# A minibinder against a helix and loop of a DUF86 protein

A phenylalanine stood out at this site, in a loop just beyond a lysine-bearing helix and ahead of a run of aromatic and acidic residues. It belonged to the target, a bacterial DUF86 domain-containing protein.

The target sequence, possibly one domain of the full protein: MPYINEKSREKLDSCIDDMIQCLKKEMYSFEHYDNSPTSEEFSKIAGNINYCFSRILSSVMGDVAYTKIAIITGVLENIKQEFYRRVASAYEDKKIVENGDIKEYKKFPSPK

The starting minibinder, 92 residues long: SEREQIKFIEKLIRVVRELIKRVRKLLRELAKYGGTEAYERRFRKYQRDFERTLREYARGSLSLEQIIDQLKRVLINLRDLKREVKQALAAQ

Predicted structure:
Amino acid sequence: MPYINEKSREKLDSCIDDMIQCLKKEMYSFEHYDNSPTSEEFSKIAGNINYCFSRILSSVMGDVAYTKIAIITGVLENIKQEFYRRVASAYEDKKIVENGDIKEYKKFPSPK
Amino acid sequence: SEREQIKFIEKLIRVVRELIKRVRKLLRELAKYGGTEAYERRFRKYQRDFERTLREYARGSLSLEQIIDQLKRVLINLRDLKREVKQALAAQ
Repeated sequence: MPYINEKSREKLDSCIDDMIQCLKKEMYSFEHYDNSPTSEEFSKIAGNINYCFSRILSSVMGDVAYTKIAIITGVLENIKQEFYRRVASAYEDKKIVENGDIKEYKKFPSPK
Repeated sequence: SEREQIKFIEKLIRVVRELIKRVRKLLRELAKYGGTEAYERRFRKYQRDFERTLREYARGSLSLEQIIDQLKRVLINLRDLKREVKQALAAQ
């Protein structure tokens, strides 16, 4: 879904990198040489993340139309699903291994 | 205040210097397996960005806010590079 070709990425990456820099500057503690944001620090920028995506989508849409709304909501759902598939699923697979599956799910395939 | 900003700038400089030292060590380890050219190119760029910021700070050619912004950018870039090099090492 987001796996566009290299030529398209080259047109977009510089702008995206600048936006990521802005978000990280609001999120990170800079008192230590290497610091991943804590969950508490990350939650402080949730509004900023929502604001960025909201402005991007509404601005690109231009005039409101039913077809555009359907496309945009579909894109948002695909982003959520792919993030879950690539990031959250791997995380939860580790938790099933560490802590055991729930009883009702044992009838389905599980990670080793 | 300006005094607080200067104190913060000098802390950022120390943090960036330590991070450069650690990235260099990781790149040296990864070089044993090859394929580090892109990482080393990025590392050189970020070091140049840092050195330029230090010169601008010493000359007073930029505001303290601009210096802080540039140091934060260098730090973020070096943290990202460090993470990527560590991931590449773990994949060996």

All structures and binding outcomes described here were computed predictions, and none was measured in an experiment.

The starting binder met the site with two helices. Helix 1 lay along the target loop, placing Lys11 against the target's Glu31, Leu12 against its Phe30, and Val15, Glu18, Leu19 and Arg22 around its Tyr33. Helix 3 reached both that loop and the target helix carrying Gln21, Lys24 and Lys25. Each mutant was made from, and compared with, the baseline, meaning the best design up to that point.

## 1. K82N

Predicted binding was essentially unchanged by K82N. On binder helix 3, Lys82 had rested against the target's Asp34 and formed a salt bridge with it, whereas the shorter, neutral asparagine only grazed the target's Asn35. That ion pair apparently contributed little, as is common for exposed salt bridges. The starting design remained the baseline.

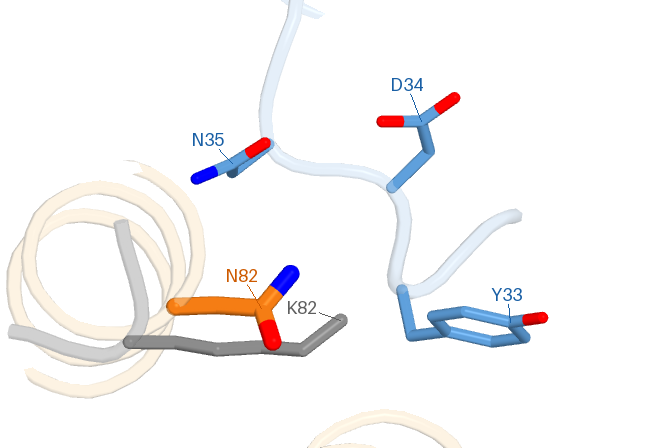
K82N beside target Tyr33, Asp34 and Asn35, with the old side chain in gray, the new one in orange and target residues in blue. Here and below, any dashes link polar atoms that lie close in one sampled model; the text counts only contacts that most of the models share.

## 2. R73S

The R73S mutant was predicted to bind better. Arg73, on binder helix 3, had leaned on the target's Gln21 while holding its positive charge near the target's Lys25. Serine hydrogen-bonded to that lysine instead, so the gain plausibly came from exchanging repulsion for a favorable polar contact.

Elsewhere, binder Lys11 gained a salt bridge to target Glu31. Target Asp34 lost its salt bridge to binder Lys82 but picked up packing and a backbone hydrogen bond from binder Arg79. This mutant became the baseline.

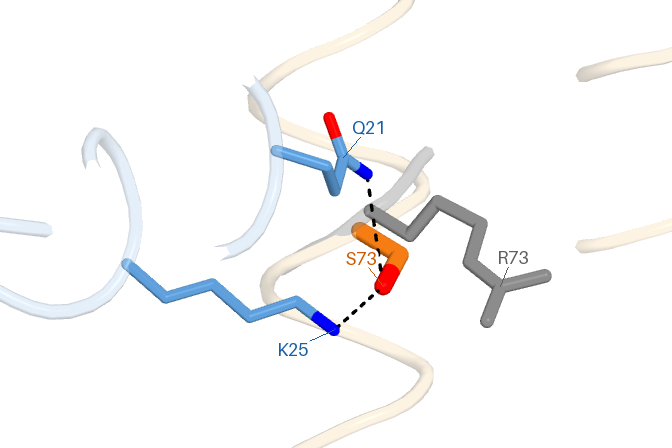
R73S with target Gln21 and Lys25.

## 3. R79M

R79M improved predicted binding. Arg79 of binder helix 3 had touched the target's Tyr28, Asp34 and Asn35 and hydrogen-bonded to the backbone of its Ser29, His32 and Asp34. Methionine kept only the contacts with Tyr28 and Asn35. The binder's Lys11, Val15 and Ile76 also stopped packing against target Glu31, His32 and Tyr28, respectively.

These losses did not explain the gain. One possibility was that arginine's hydrogen bonds had not repaid the cost of stripping water from its charge, a cost that a flexible, neutral side chain avoids. Met79 was carried forward.

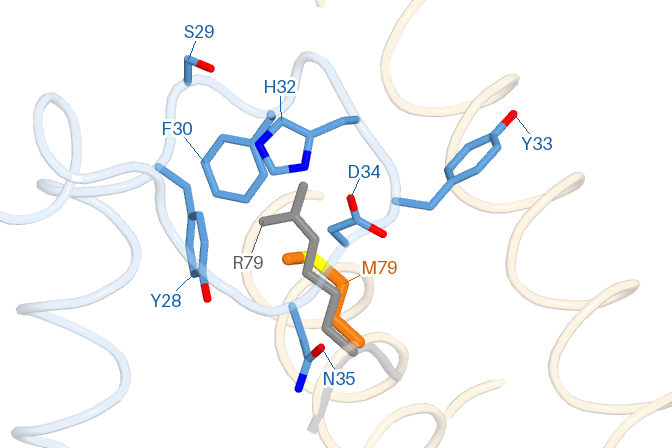
R79M against the target loop, including Tyr28, Ser29, His32, Asp34 and Asn35.

## 4. V15A

V15A was predicted to be harmless, though no real help. Val15 on binder helix 1 had touched the target's Tyr33, and alanine still reached the ring, suggesting that valine's extra methyl groups were dispensable. The baseline kept valine.

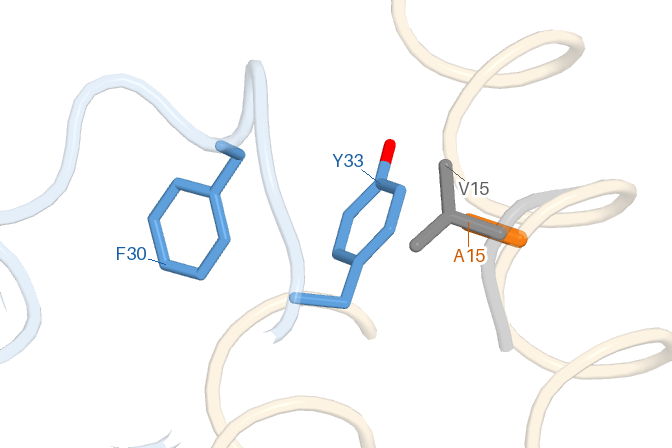
V15A near target Phe30 and Tyr33.

## 5. D69W

With D69W, the design was less likely to bind, by the model. Asp69 on binder helix 3 had lain against the target's Lys25 in a salt bridge. Tryptophan still contacted that lysine and reached the target's Cys22 too, but the added surface seemed not to make up for the missing negative charge. The replacement was dropped.

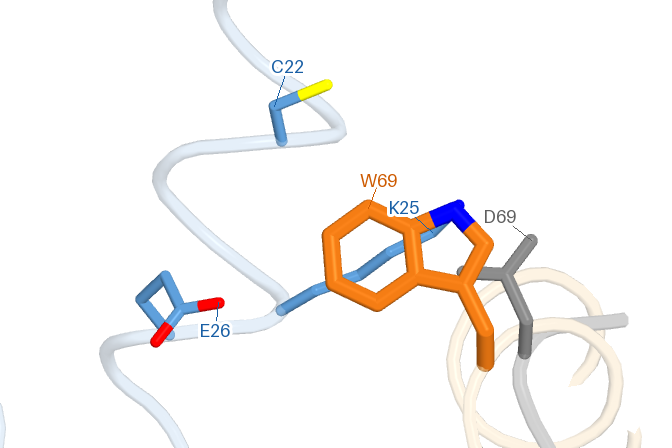
D69W with target Cys22, Lys25 and Glu26.

## 6. K72L

Predicted binding was sharply reduced by K72L. Lys72 on binder helix 3 had packed against the target's Lys25 and Phe30, and leucine touched the same residues, so the contacts offered no direct explanation. A shorter, branched side chain may have fitted less well, or lysine's charged tip may have mattered. Lys72 stayed.

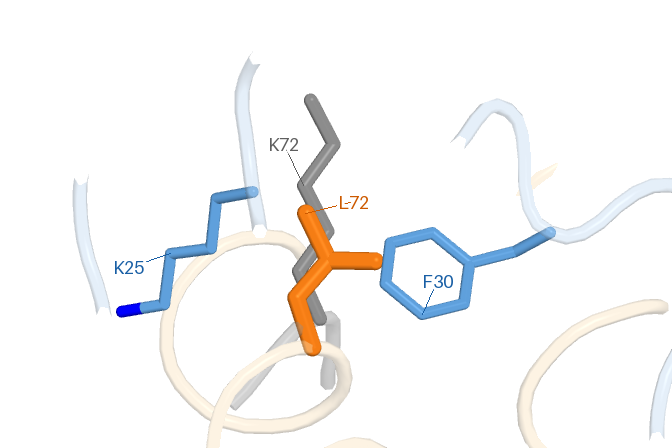
K72L next to target Lys25 and Phe30.

## 7. D69L

The D69L mutant was predicted to bind far worse. Where the binder's Asp69 had offered target Lys25 both packing and a countercharge, leucine scarcely reached it. Together with D69W, this pointed to a valuable salt bridge, whose loss tryptophan had perhaps softened with its broader contact. Aspartate was retained.

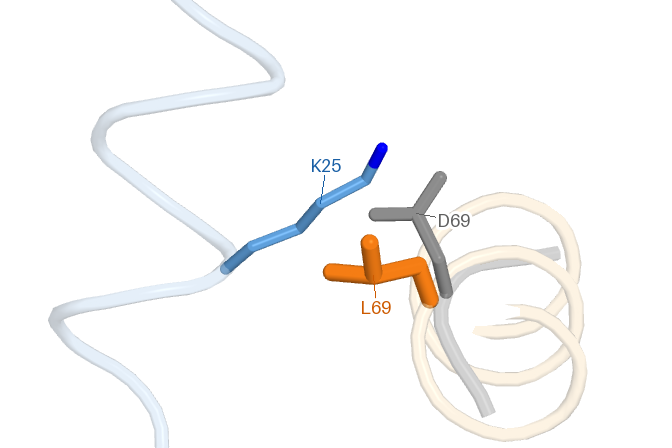
D69L and target Lys25.

## 8. K72W

K72W was predicted to be very harmful and was not kept. The binder's lysine had fitted against target Lys25 and Phe30, but with tryptophan the model could not place the binder reliably. The indole may have been too bulky, although there were no trustworthy new contacts to show it.

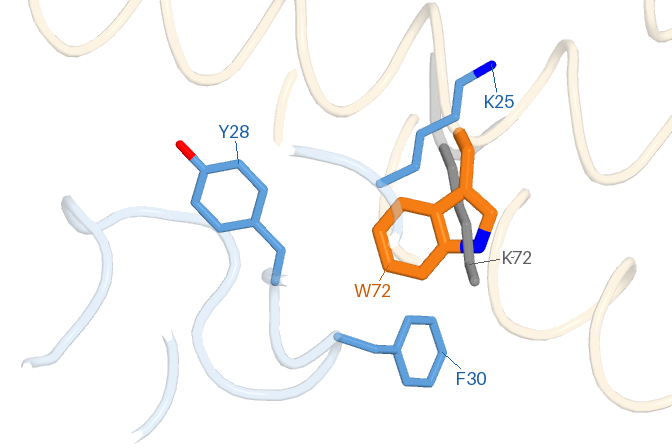
K72W with target Lys25, Tyr28 and Phe30.

## 9. M79L

M79L reduced predicted binding. The binder's Met79 had reached target Tyr28 and Asn35, while leucine settled against target Tyr33 instead. Both side chains are nonpolar, so methionine's longer, unbranched shape probably suited this loop better. Methionine remained in the baseline.

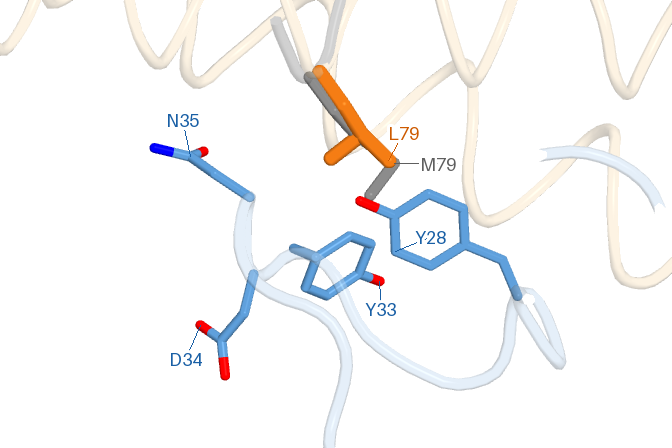
M79L among target Tyr28, Tyr33, Asp34 and Asn35.

## 10. K72M

By the model, K72M made the design less likely to bind. Methionine preserved the binder lysine's contacts with target Lys25 and Phe30, and the penalty was milder than with leucine or tryptophan. Since methionine approximates lysine's shape without its amine, both a slender chain and a charged tip appeared to count. The baseline was left as it was.

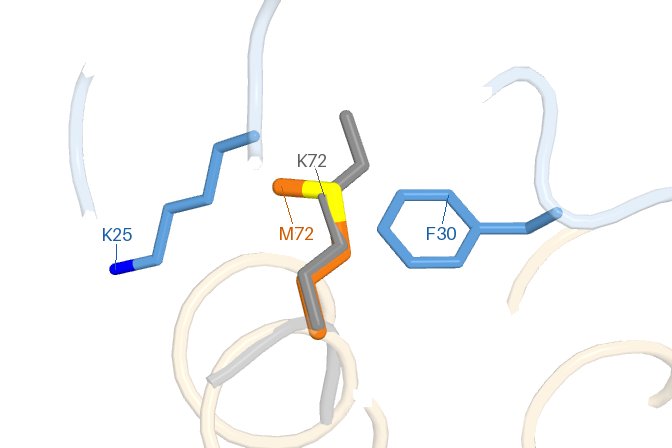
K72M beside target Lys25 and Phe30.

## 11. I76Y

The I76Y mutant was far less likely to bind, by the model. Ile76 on binder helix 3 had sat in the middle of the interface, against the target's Gln21, Lys24, Lys25 and Phe30. Tyrosine gave no dependable arrangement of the complex. A compact aliphatic group suits a surface of lysine stems and an aromatic ring, and there was probably no room for a long, rigid phenol. Isoleucine was kept.

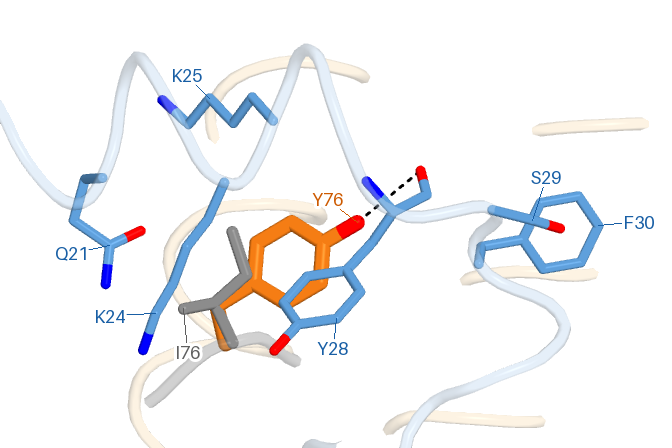
I76Y with target residues including Gln21, Lys24, Lys25, Tyr28 and Phe30.

## 12. K72Y

K72Y greatly reduced predicted binding and was discarded. The binder lysine's fit against target Lys25 and Phe30 gave way to a complex too uncertain to interpret. As with tryptophan, a broad, uncharged ring seemed a poor substitute for a thin, charged chain.

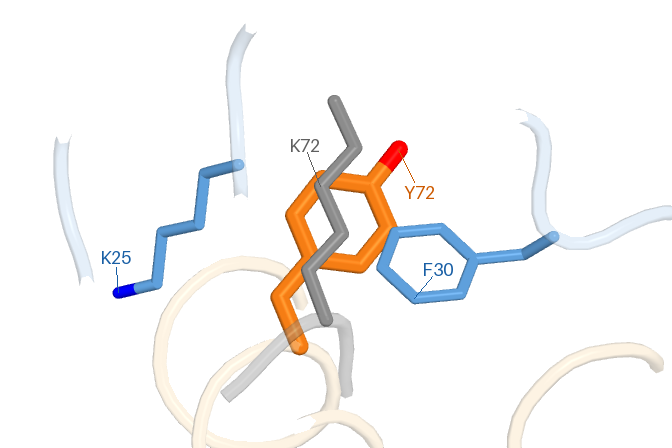
K72Y near target Lys25 and Phe30.

## 13. L75A

L75A was predicted to be helpful. Leu75 on binder helix 3 had touched the target's Phe30, and alanine maintained that contact. Meanwhile, binder Lys11 regained its packing against target Glu31, as did binder Ile76 against target Tyr28. Removing bulk may have let the loop settle more comfortably between the binder's helices. Ala75 joined the baseline.

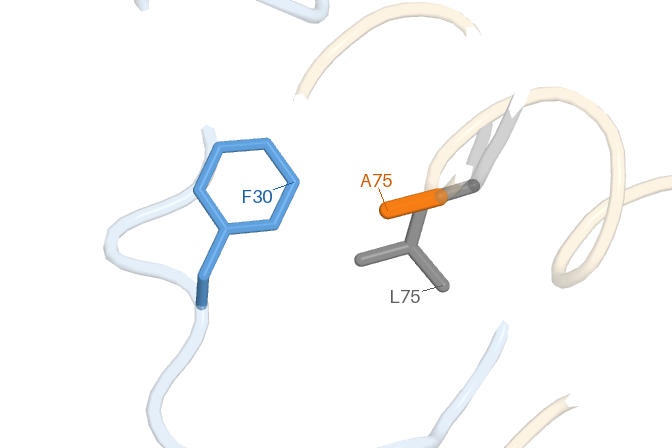
L75A facing target Phe30.

## 14. R83W

Predicted binding was improved with R83W. Arg83, toward the end of binder helix 3, had rested on the target's Asn35, and tryptophan did likewise, while binder Lys82 recovered its salt bridge to target Asp34. The flat indole may have offered the asparagine a better surface. Losing a positive charge could also have helped, since Arg83 had been close to target Lys24 in the starting design. The replacement was carried forward.

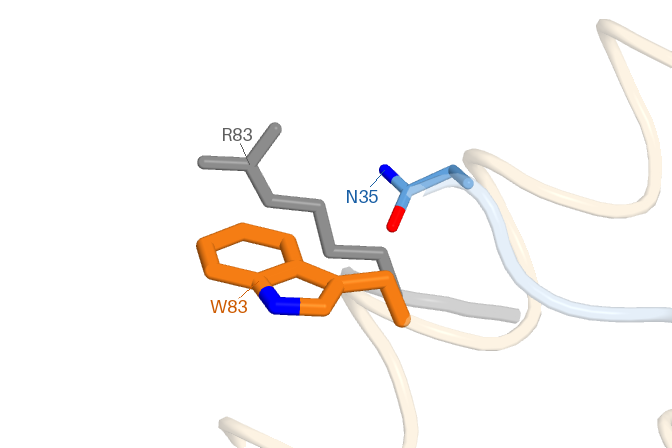
R83W alongside target Asn35.

## 15. K72F

The K72F mutant was predicted to bind much worse. In this baseline, binder Lys72 hydrogen-bonded to the backbone of target Lys25, besides packing against that residue and Phe30. Phenylalanine kept the packing but could not donate the bond.

Target Phe30 also lost contact with binder Ile76 and met Lys11 and Val15 of helix 1, while binder Lys11 and Asp69 no longer packed against target Glu31 and Lys25, respectively. The new ring seemed to have disturbed the seating of the loop, and it was not retained.

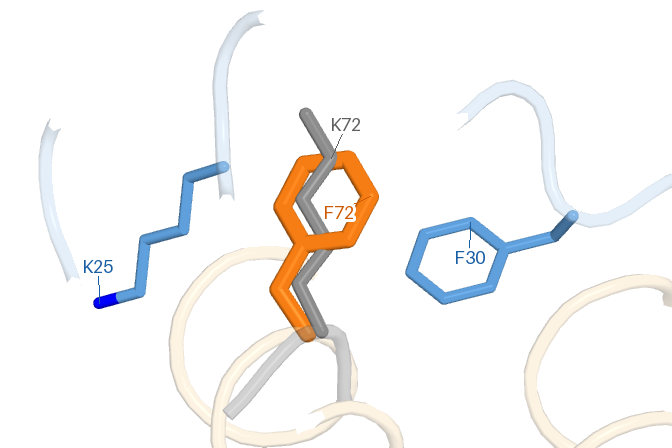
K72F with target Lys25 and Phe30.

## 16. K72E

K72E was predicted to be strongly harmful. Glutamate still touched target Lys25 and Phe30 but lost the backbone hydrogen bond. Packing also disappeared between binder Asp69 and target Lys25, and between binder Met79 and target Asp34 and Asn35. An acid near a target lysine might look attractive, but the amine's partner had been the backbone, presumably a carbonyl oxygen, to which a carboxylate cannot donate. The binder kept Lys72.

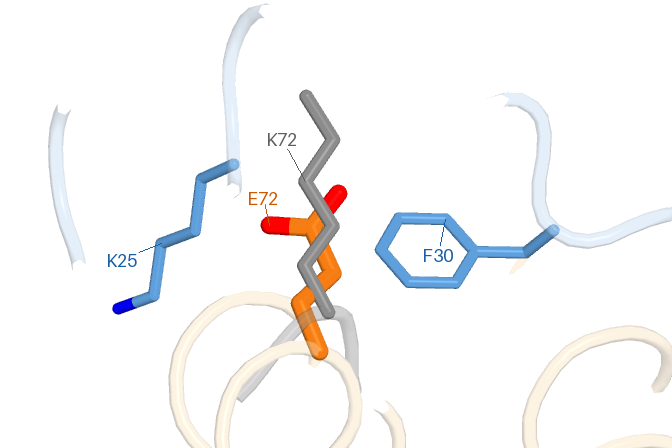
K72E against target Lys25 and Phe30.

## The best design and what the target wanted

The best design was mutant 14, which combined R73S, L75A, R79M and R83W. It was predicted to bind far better than the start, with a confidently modelled interface.

Its sequence: SEREQIKFIEKLIRVVRELIKRVRKLLRELAKYGGTEAYERRFRKYQRDFERTLREYARGSLSLEQIIDQLKSVAINLMDLKWEVKQALAAQ

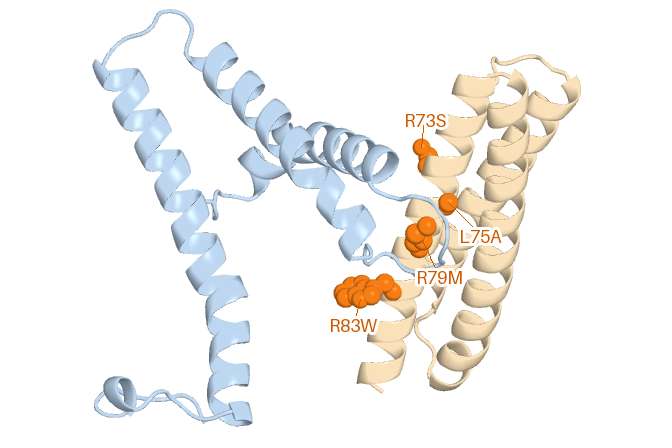
The whole final complex, with the target in pale blue, the binder in pale orange and side chains that differ from the start as orange spheres.

The predictions favored a binder whose helix 3 fitted closely around the target's Lys25 and Phe30. Three binder positions appeared to carry that fit: an acid at 69 to pair with the target lysine, a slender lysine at 72 to pack there and reach the backbone, and a compact isoleucine at 76 in the center.

Around them, the model preferred a small hydrogen-bonding residue at binder position 73, a small nonpolar one at 75, flexible methionine at 79 and tryptophan at 83. Positions 15 and 82 each tolerated the one replacement tried. The rest of helix 1 along the loop went untested, as did binder Asn77 and Asp80, which paired with target Gln21 and Lys24.

The predictions argued against arginine at binder position 73, beside the target's positive helix, and against hydrophobic residues at 69, tyrosine at 76, and arginine or leucine at 79. Most consistently, they disfavored giving up the binder's Lys72, whether for an aliphatic, an aromatic or an acidic side chain.